# Nanobody recognition of the growth inhibitor PemK

The surface that this nanobody covers on PemK, a growth inhibitor from Candidatus Kaiserbacteria, is built mainly from strands and loops. Lysines and arginines lie alongside nonpolar patches of proline, valine and isoleucine.

Target sequence: MTDRRGDVVATLFPFADGVSAKKRPALICAGPWRVTSTIEVCWVVMITTTILKGWPGDLKVPDPTTAGLPVPSIIRTLKLACIDTRNITRTIGTLDKATLAAVQRNIQKRLRG

Starting nanobody: QVQLVESGGGLVQAGGSLRLSCAASGRTFSIGLMGWFRQAPGKEREFVAAIITRDGETYYADSVKGRFTISRDNAKNTVYLQMNSLKPEDTAVYYCAALLKDDDDDSVLAEDLYWGQGTQVTVSS

Numbering runs sequentially along each chain and follows no antibody scheme. At the outset, the binder's CDR2 lies against target I51, L52 and P72, its framework meets P70 and P72, and its long, acidic CDR3 extends toward K23, R24 and R90. All structures and outcomes here are computed predictions, with no laboratory measurement behind them. Each step makes replacements in the current lead, the best binder so far.

## 1. L99->I, S107->Q and D112->E

All three positions are in CDR3. L99 rests on target T49 and I51, S107 grazes the target from K22 to P25, and D112 brushes K22. In the prediction, the combination seems to hurt binding. The variant cannot be placed reliably, so its contacts offer no explanation.

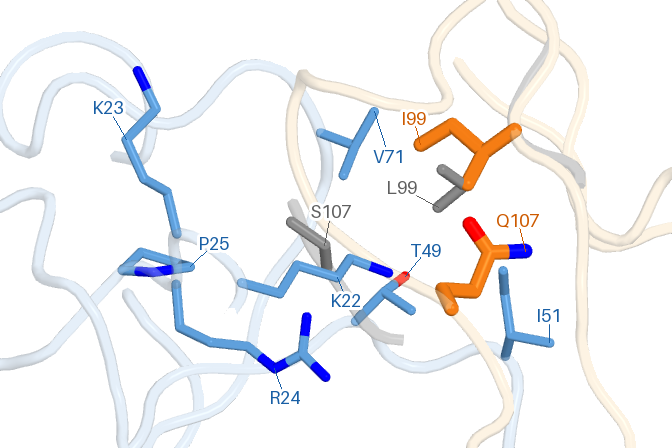
S107->Q and L99->I overlaid on the lead's pose near target K22 to P25, T49 and I51, with old side chains gray, new ones orange and target residues blue. Here and below, any dashes link polar atoms that lie close in one sampled model; the text goes by what most predictions agree on, which may be fewer bonds.

## 2. D103->P and V108->P

In CDR3, D103 has no lasting contact, while V108 lies against target T48, T49 and V71. The variant's predicted binding outperforms the starting design's, and it becomes the current lead.

The pose shifts, bringing P108 onto target P70 and V71, while P103 remains free. Binder D104 gains a salt bridge to target R24, D106 packs against that arginine, and D105 forms a backbone hydrogen bond with T49. Proline restricts the backbone, so one or both replacements may favor a better-fitting loop shape.

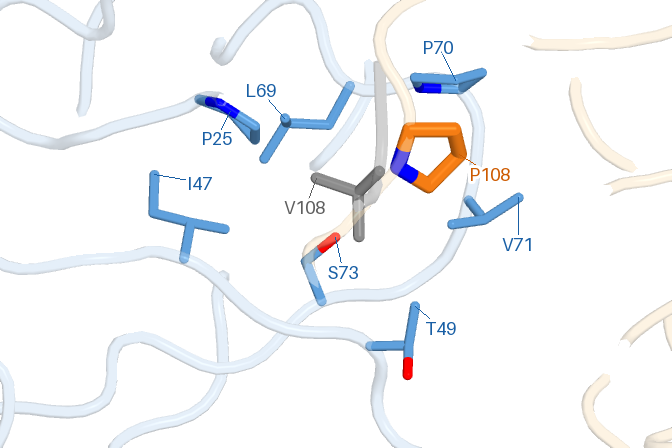
V108->P beside target P70, V71 and S73.

## 3. E57->W, Y59->F and A110->E

In CDR2, E57 makes no stable contact, and Y59 lies on target T50 and I51, hydrogen bonding to the T50 backbone. A110 in CDR3 grazes target P70. When these replacements are modeled, the complex is stabilized, and all three are carried forward.

F59 keeps the I51 contact without the hydrogen bond, W57 brushes I51, and E110 only skims P70. Framework F47 gains contact with target V71. A more nonpolar surface around I51 may help, but no replacement can be credited individually.

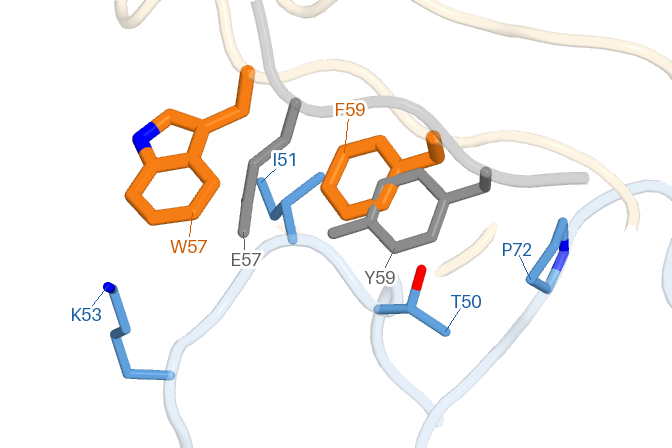
Y59->F and E57->W near target T50, I51 and P72.

## 4. F59->Y and L113->F

Binder F59 sits against target I51, and L113 in CDR3 against P70. With these replacements, the binder's predicted hold loosens.

Both contacts persist, and Y59 adds a hydrogen bond to the I51 backbone. However, binder D102 and P103, which touch target F15 in the current lead, leave it, and D102 loses a salt bridge to K22. The new bond apparently cannot offset these losses.

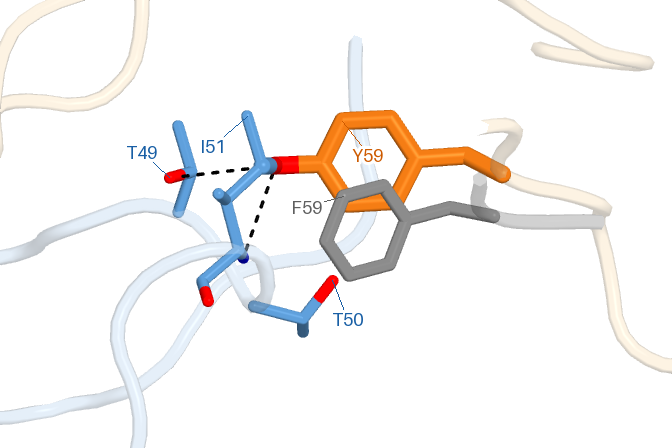
F59->Y beside target T49, T50 and I51.

## 5. D106->N

D106 in CDR3 packs against target R24 and forms a salt bridge with it. Predicted affinity is about level with that of the current lead, which stays.

N106 retains the packing without the charge pair. The contacts of binder F47 with target V71, D102 with F15 and D112 with K22 also disappear. These losses do not explain the even result, though asparagine's similar shape may make it tolerable.

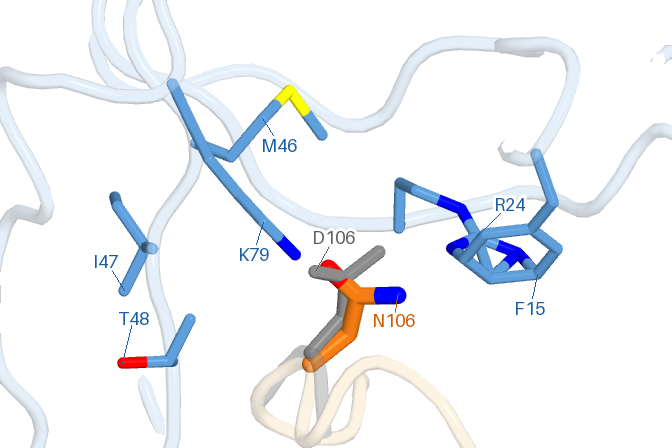
D106->N near target F15, R24 and T48.

## 6. L113->F

Binder L113, resting on target P70, is now replaced alone. The change seems to hurt modeled binding.

F113 still meets P70, and binder D105 gains a salt bridge to target K79, but D102 and P103 lose the same F15 and K22 contacts as in step 4. The bulkier ring probably disturbs the seating of CDR3, and could account for that earlier result without Y59.

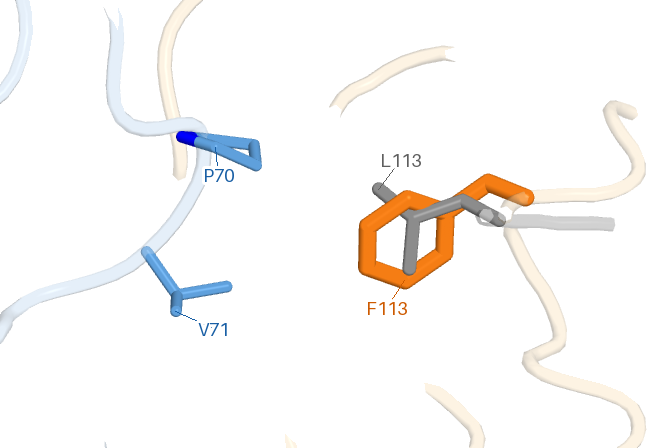
L113->F beside target P70 and V71.

## 7. D112->S

In the current lead, D112 of CDR3 forms a salt bridge with target K22. The variant's predicted binding falls far below the lead's.

No dependable arrangement of the complex emerges. Serine is shorter and uncharged, so losing the attraction to the lysine is a likely cause.

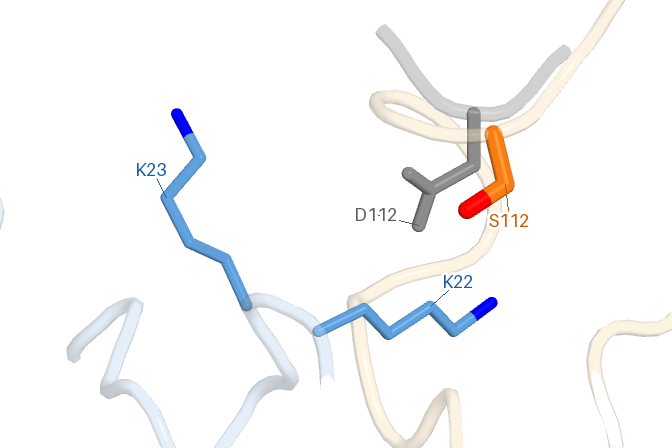
D112->S overlaid on the lead's pose near target K22 and K23.

## 8. D112->Q

The same binder aspartate, paired with target K22, becomes glutamine. When this is modeled, the complex is strongly destabilized.

The binding geometry is again uncertain. Glutamine has length and hydrogen-bonding groups, so polarity alone appears insufficient. Aspartate's charge and short reach may both matter, although the glutamate of step 1 came with other replacements and cannot settle the point.

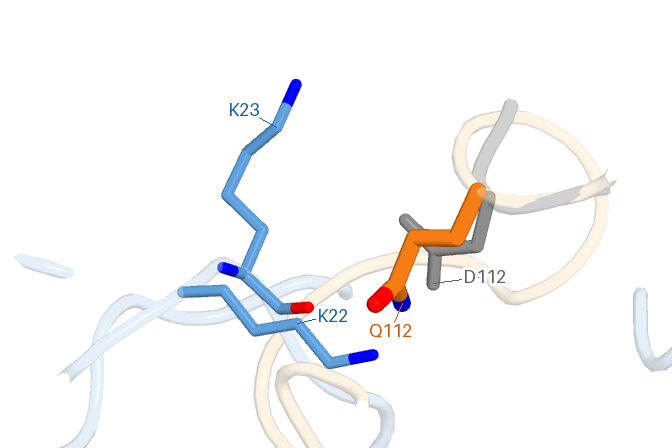
D112->Q overlaid on the lead's pose near target K22 and K23.

## 9. P103->I and L109->Y

In CDR3, P103 touches target F15, and L109 nestles among A10, K23, R24 and P25. With both replaced, the predicted hold loosens sharply.

The model finds no convincing placement. Isoleucine may free the loop, or tyrosine may crowd the leucine's site, and this step cannot distinguish the two.

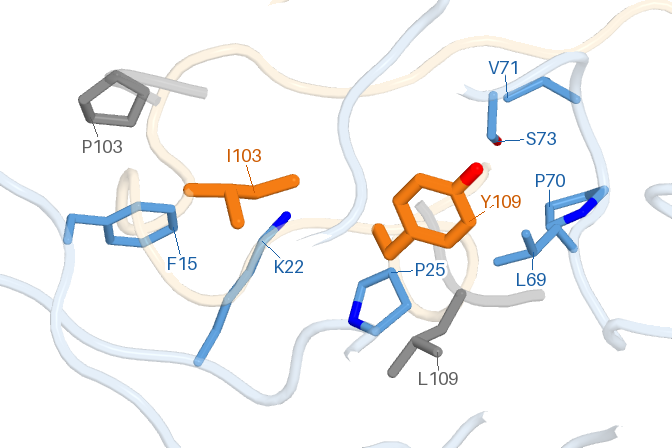
L109->Y and P103->I overlaid on the lead's pose near target F15, K22 and P25.

## 10. D106->E

Binder D106, which lies against target R24 and pairs with its charge, is lengthened by a methylene group. The result is a predicted loss of affinity.

E106 keeps both interactions with R24, yet binder D102, P103 and D104 all come away from target F15. Accommodating the longer side chain may displace that stretch of loop.

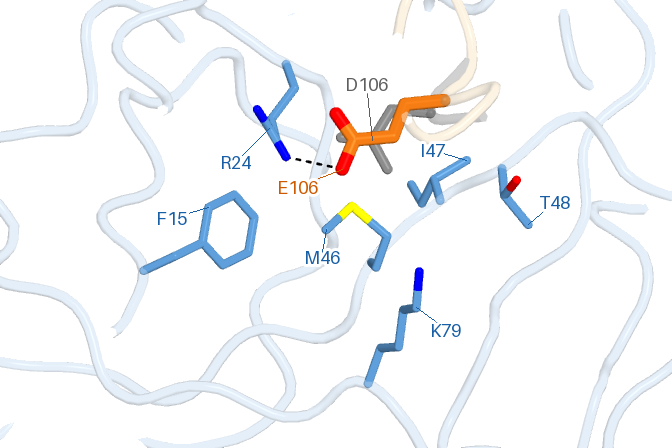
D106->E near target F15, R24 and T48.

## 11. F59->L, D104->Q and L113->G

Binder F59 contacts target I51, and L113 contacts P70. D104 lies on target F15 and A16, hydrogen bonds to the A16 backbone and forms a salt bridge with R24. Together the replacements seem to hurt predicted binding severely.

The complex has no well-defined pose. A charge and nonpolar bulk are removed at once, and either could be responsible.

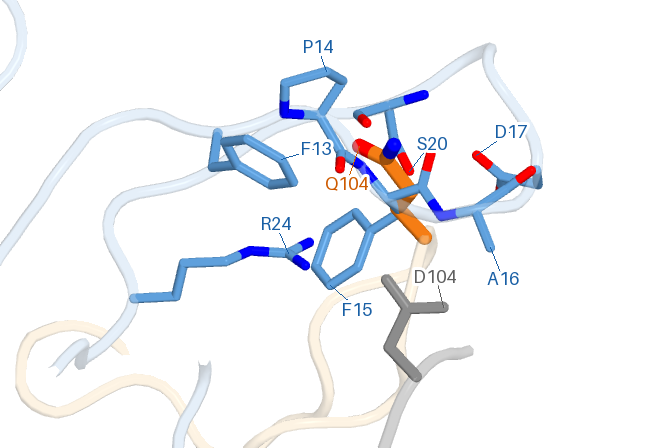
D104->Q overlaid on the lead's pose near target F15, A16 and R24.

## 12. P103->T

P103, the CDR3 proline against target F15, is replaced alone. The variant underperforms the current lead by a wide margin in predicted binding.

T103 makes no lasting contact. Its neighbors D102 and D104 also lose target F15, and D104 loses its hydrogen bond to A16. Proline therefore appears to organize the surrounding loop as well as offering its own ring for packing.

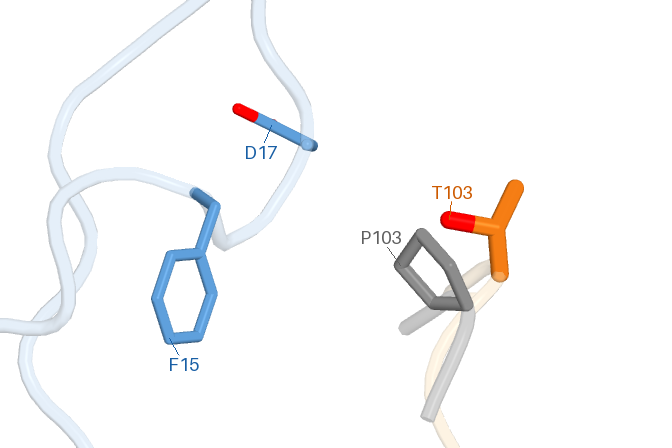
P103->T near target F15 and D17.

## 13. I52->Y and D104->Y

I52 in CDR2 touches target I51, while D104 in CDR3 engages F15, A16 and R24. When the tyrosines are modeled, the complex is destabilized.

The pose shifts, with Y52 settling on target T49 and T50 and Y104 merely skimming R24 and T48. Binder F47, F59 and D102 lose V71, I51 and F15, respectively. Added bulk at either position, or the missing charge, may be the cause.

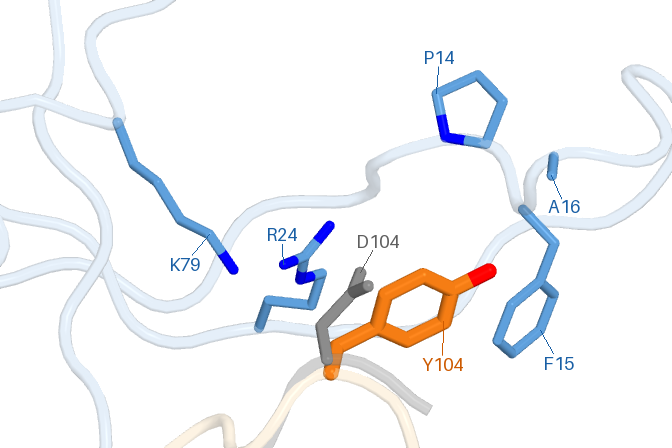
D104->Y near target F15, A16 and R24.

## 14. L33->W

L33 in CDR1 touched target I51 and V71 at the start, but has no stable contact in the current lead. With tryptophan here, the predicted hold tightens, and the variant becomes the lead.

W33 packs against target V71. The large indole probably spans a gap that leucine cannot, adding nonpolar contact without dislodging the rest of the interface.

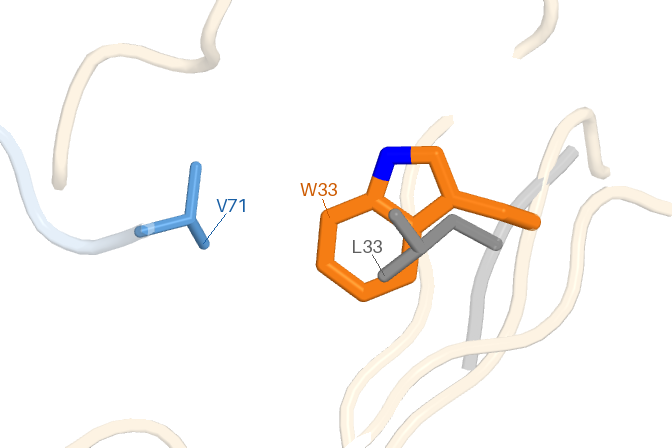
L33->W beside target V71.

## 15. W57->G, D106->K and D112->S

Binder W57 now grazes target L52, while D106 and D112 form salt bridges with R24 and K22, respectively. Predicted affinity drops steeply.

No trustworthy pose results. D112->S was very costly alone in step 7 and may suffice here. A lysine facing target R24 could add repulsion, but its effect is not isolated.

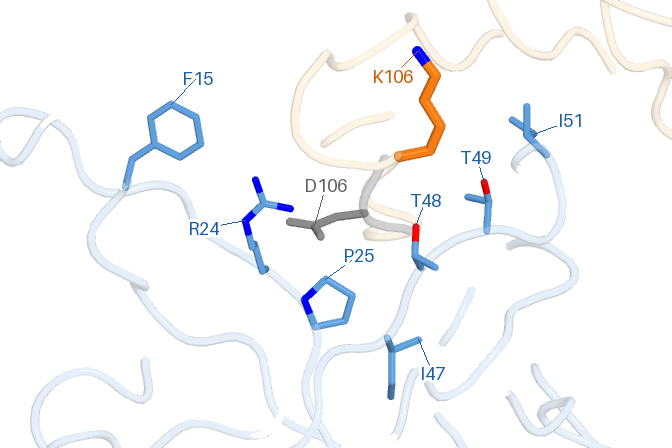
D106->K near target F15, R24 and T48.

## 16. D102->P, S107->M and E111->D

In CDR3, D102 touches target F15 and pairs with K22, and E111 bridges to K23 and R90. S107 fits against target I47 and T48, hydrogen bonding to their backbones and to S73. The replacements seem to hurt modeled binding greatly.

The variant's position is unresolved. Proline removes a charge, methionine trades a compact hydroxyl for bulk, and aspartate shortens an acid's reach, so any of them may contribute.

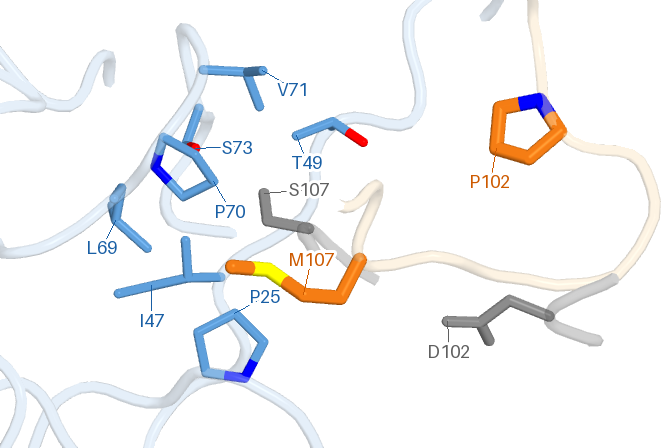
S107->M and D102->P, shown with target I47, T49 and S73.

## 17. F59->Y, L109->F and E111->D

Binder F59 now only brushes target T50 and I51. L109 sits among target A10, K23 and P25, and E111 pairs with K23 and R90. The variant's predicted binding trails the current lead's by far.

It cannot be docked with confidence. An aromatic residue at 109 and aspartate at 111 each appeared in an earlier poor variant, which casts suspicion on both without isolating either.

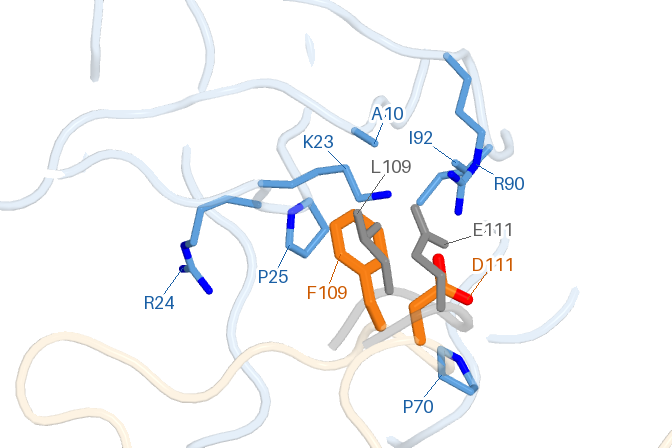
L109->F and E111->D near target A10, K23, P25 and R90.

## 18. D106->N

The replacement of step 5 returns in the lead carrying W33, where D106 still packs and pairs with target R24. When it is modeled here, the complex is destabilized.

N106 again keeps only the packing. Binder D55 gains target L52 and L109 gains R24, but F47 loses V71, D102 loses F15 and D104 loses its packing on A16. Given the earlier neutral result, the value of this charge appears to depend on the surrounding design.

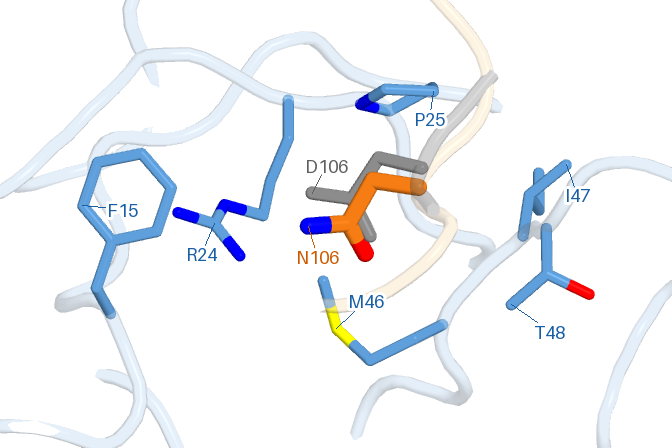
D106->N near target F15, R24 and I47.

## 19. F29->S and D105->N

F29 in CDR1 has no persistent contact, and D105 in CDR3 shares a backbone hydrogen bond with target T49. With these replacements, the predicted hold loosens greatly.

The pose shifts. S29 remains free, N105 only grazes target K22 and R24, and binder D106 takes over backbone bonding at T48 and T49. Binder D102 and P103 leave target F15, and F47 leaves V71. CDR3 seems to slip out of register, whether through the lost charge or an indirect effect of altering CDR1.

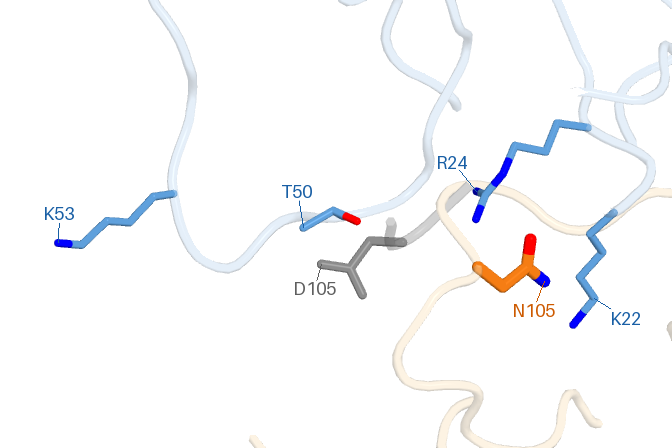
D105->N near target K22, R24 and T50.

## What PemK asks of a binder

The best design is the lead from step 14, carrying L33->W, E57->W, Y59->F, D103->P, V108->P and A110->E. Its predicted binding is far better than the starting design's, although the modeled interface is only moderately certain.

Final nanobody: QVQLVESGGGLVQAGGSLRLSCAASGRTFSIGWMGWFRQAPGKEREFVAAIITRDGWTFYADSVKGRFTISRDNAKNTVYLQMNSLKPEDTAVYYCAALLKDPDDDSPLEEDLYWGQGTQVTVSS

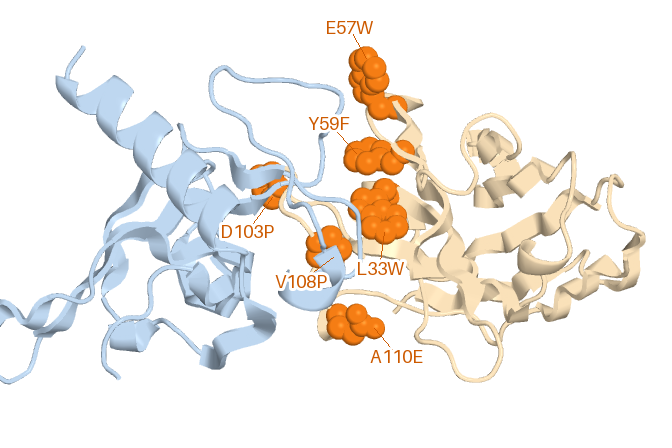
The final complex, with the target pale blue, the binder pale orange and side chains that differ from the start as orange spheres.

The predictions favor an acidic, conformationally restrained CDR3 against the target's basic residues. Binder D102 and D112 pair with target K22, D104 and D106 with R24, and E111 with K23 and R90. The evidence is strongest for aspartate at 112 and for proline at 103, which appears to hold the loop against target F15. Binder D105 and the small S107 hydrogen bond along target I47 to T49.

Nonpolar side chains carry the remainder. Binder W33, F37, F47, P108 and L113 cover target P70 to P72, and L109 fits among A10, K23 and P25. Extra bulk is favored at binder position 33, where it reaches across to the target.

The predictions argue against neutralizing D112, lengthening D106, giving up P103 or enlarging L113 to phenylalanine. Neutralizing D106 brings no predicted gain, and aromatic residues at 109 are suspect, though tested only in combination. Above all, a replacement should leave CDR3 seated on target F15, since keeping a local contact is often not enough when that part of the loop lifts away.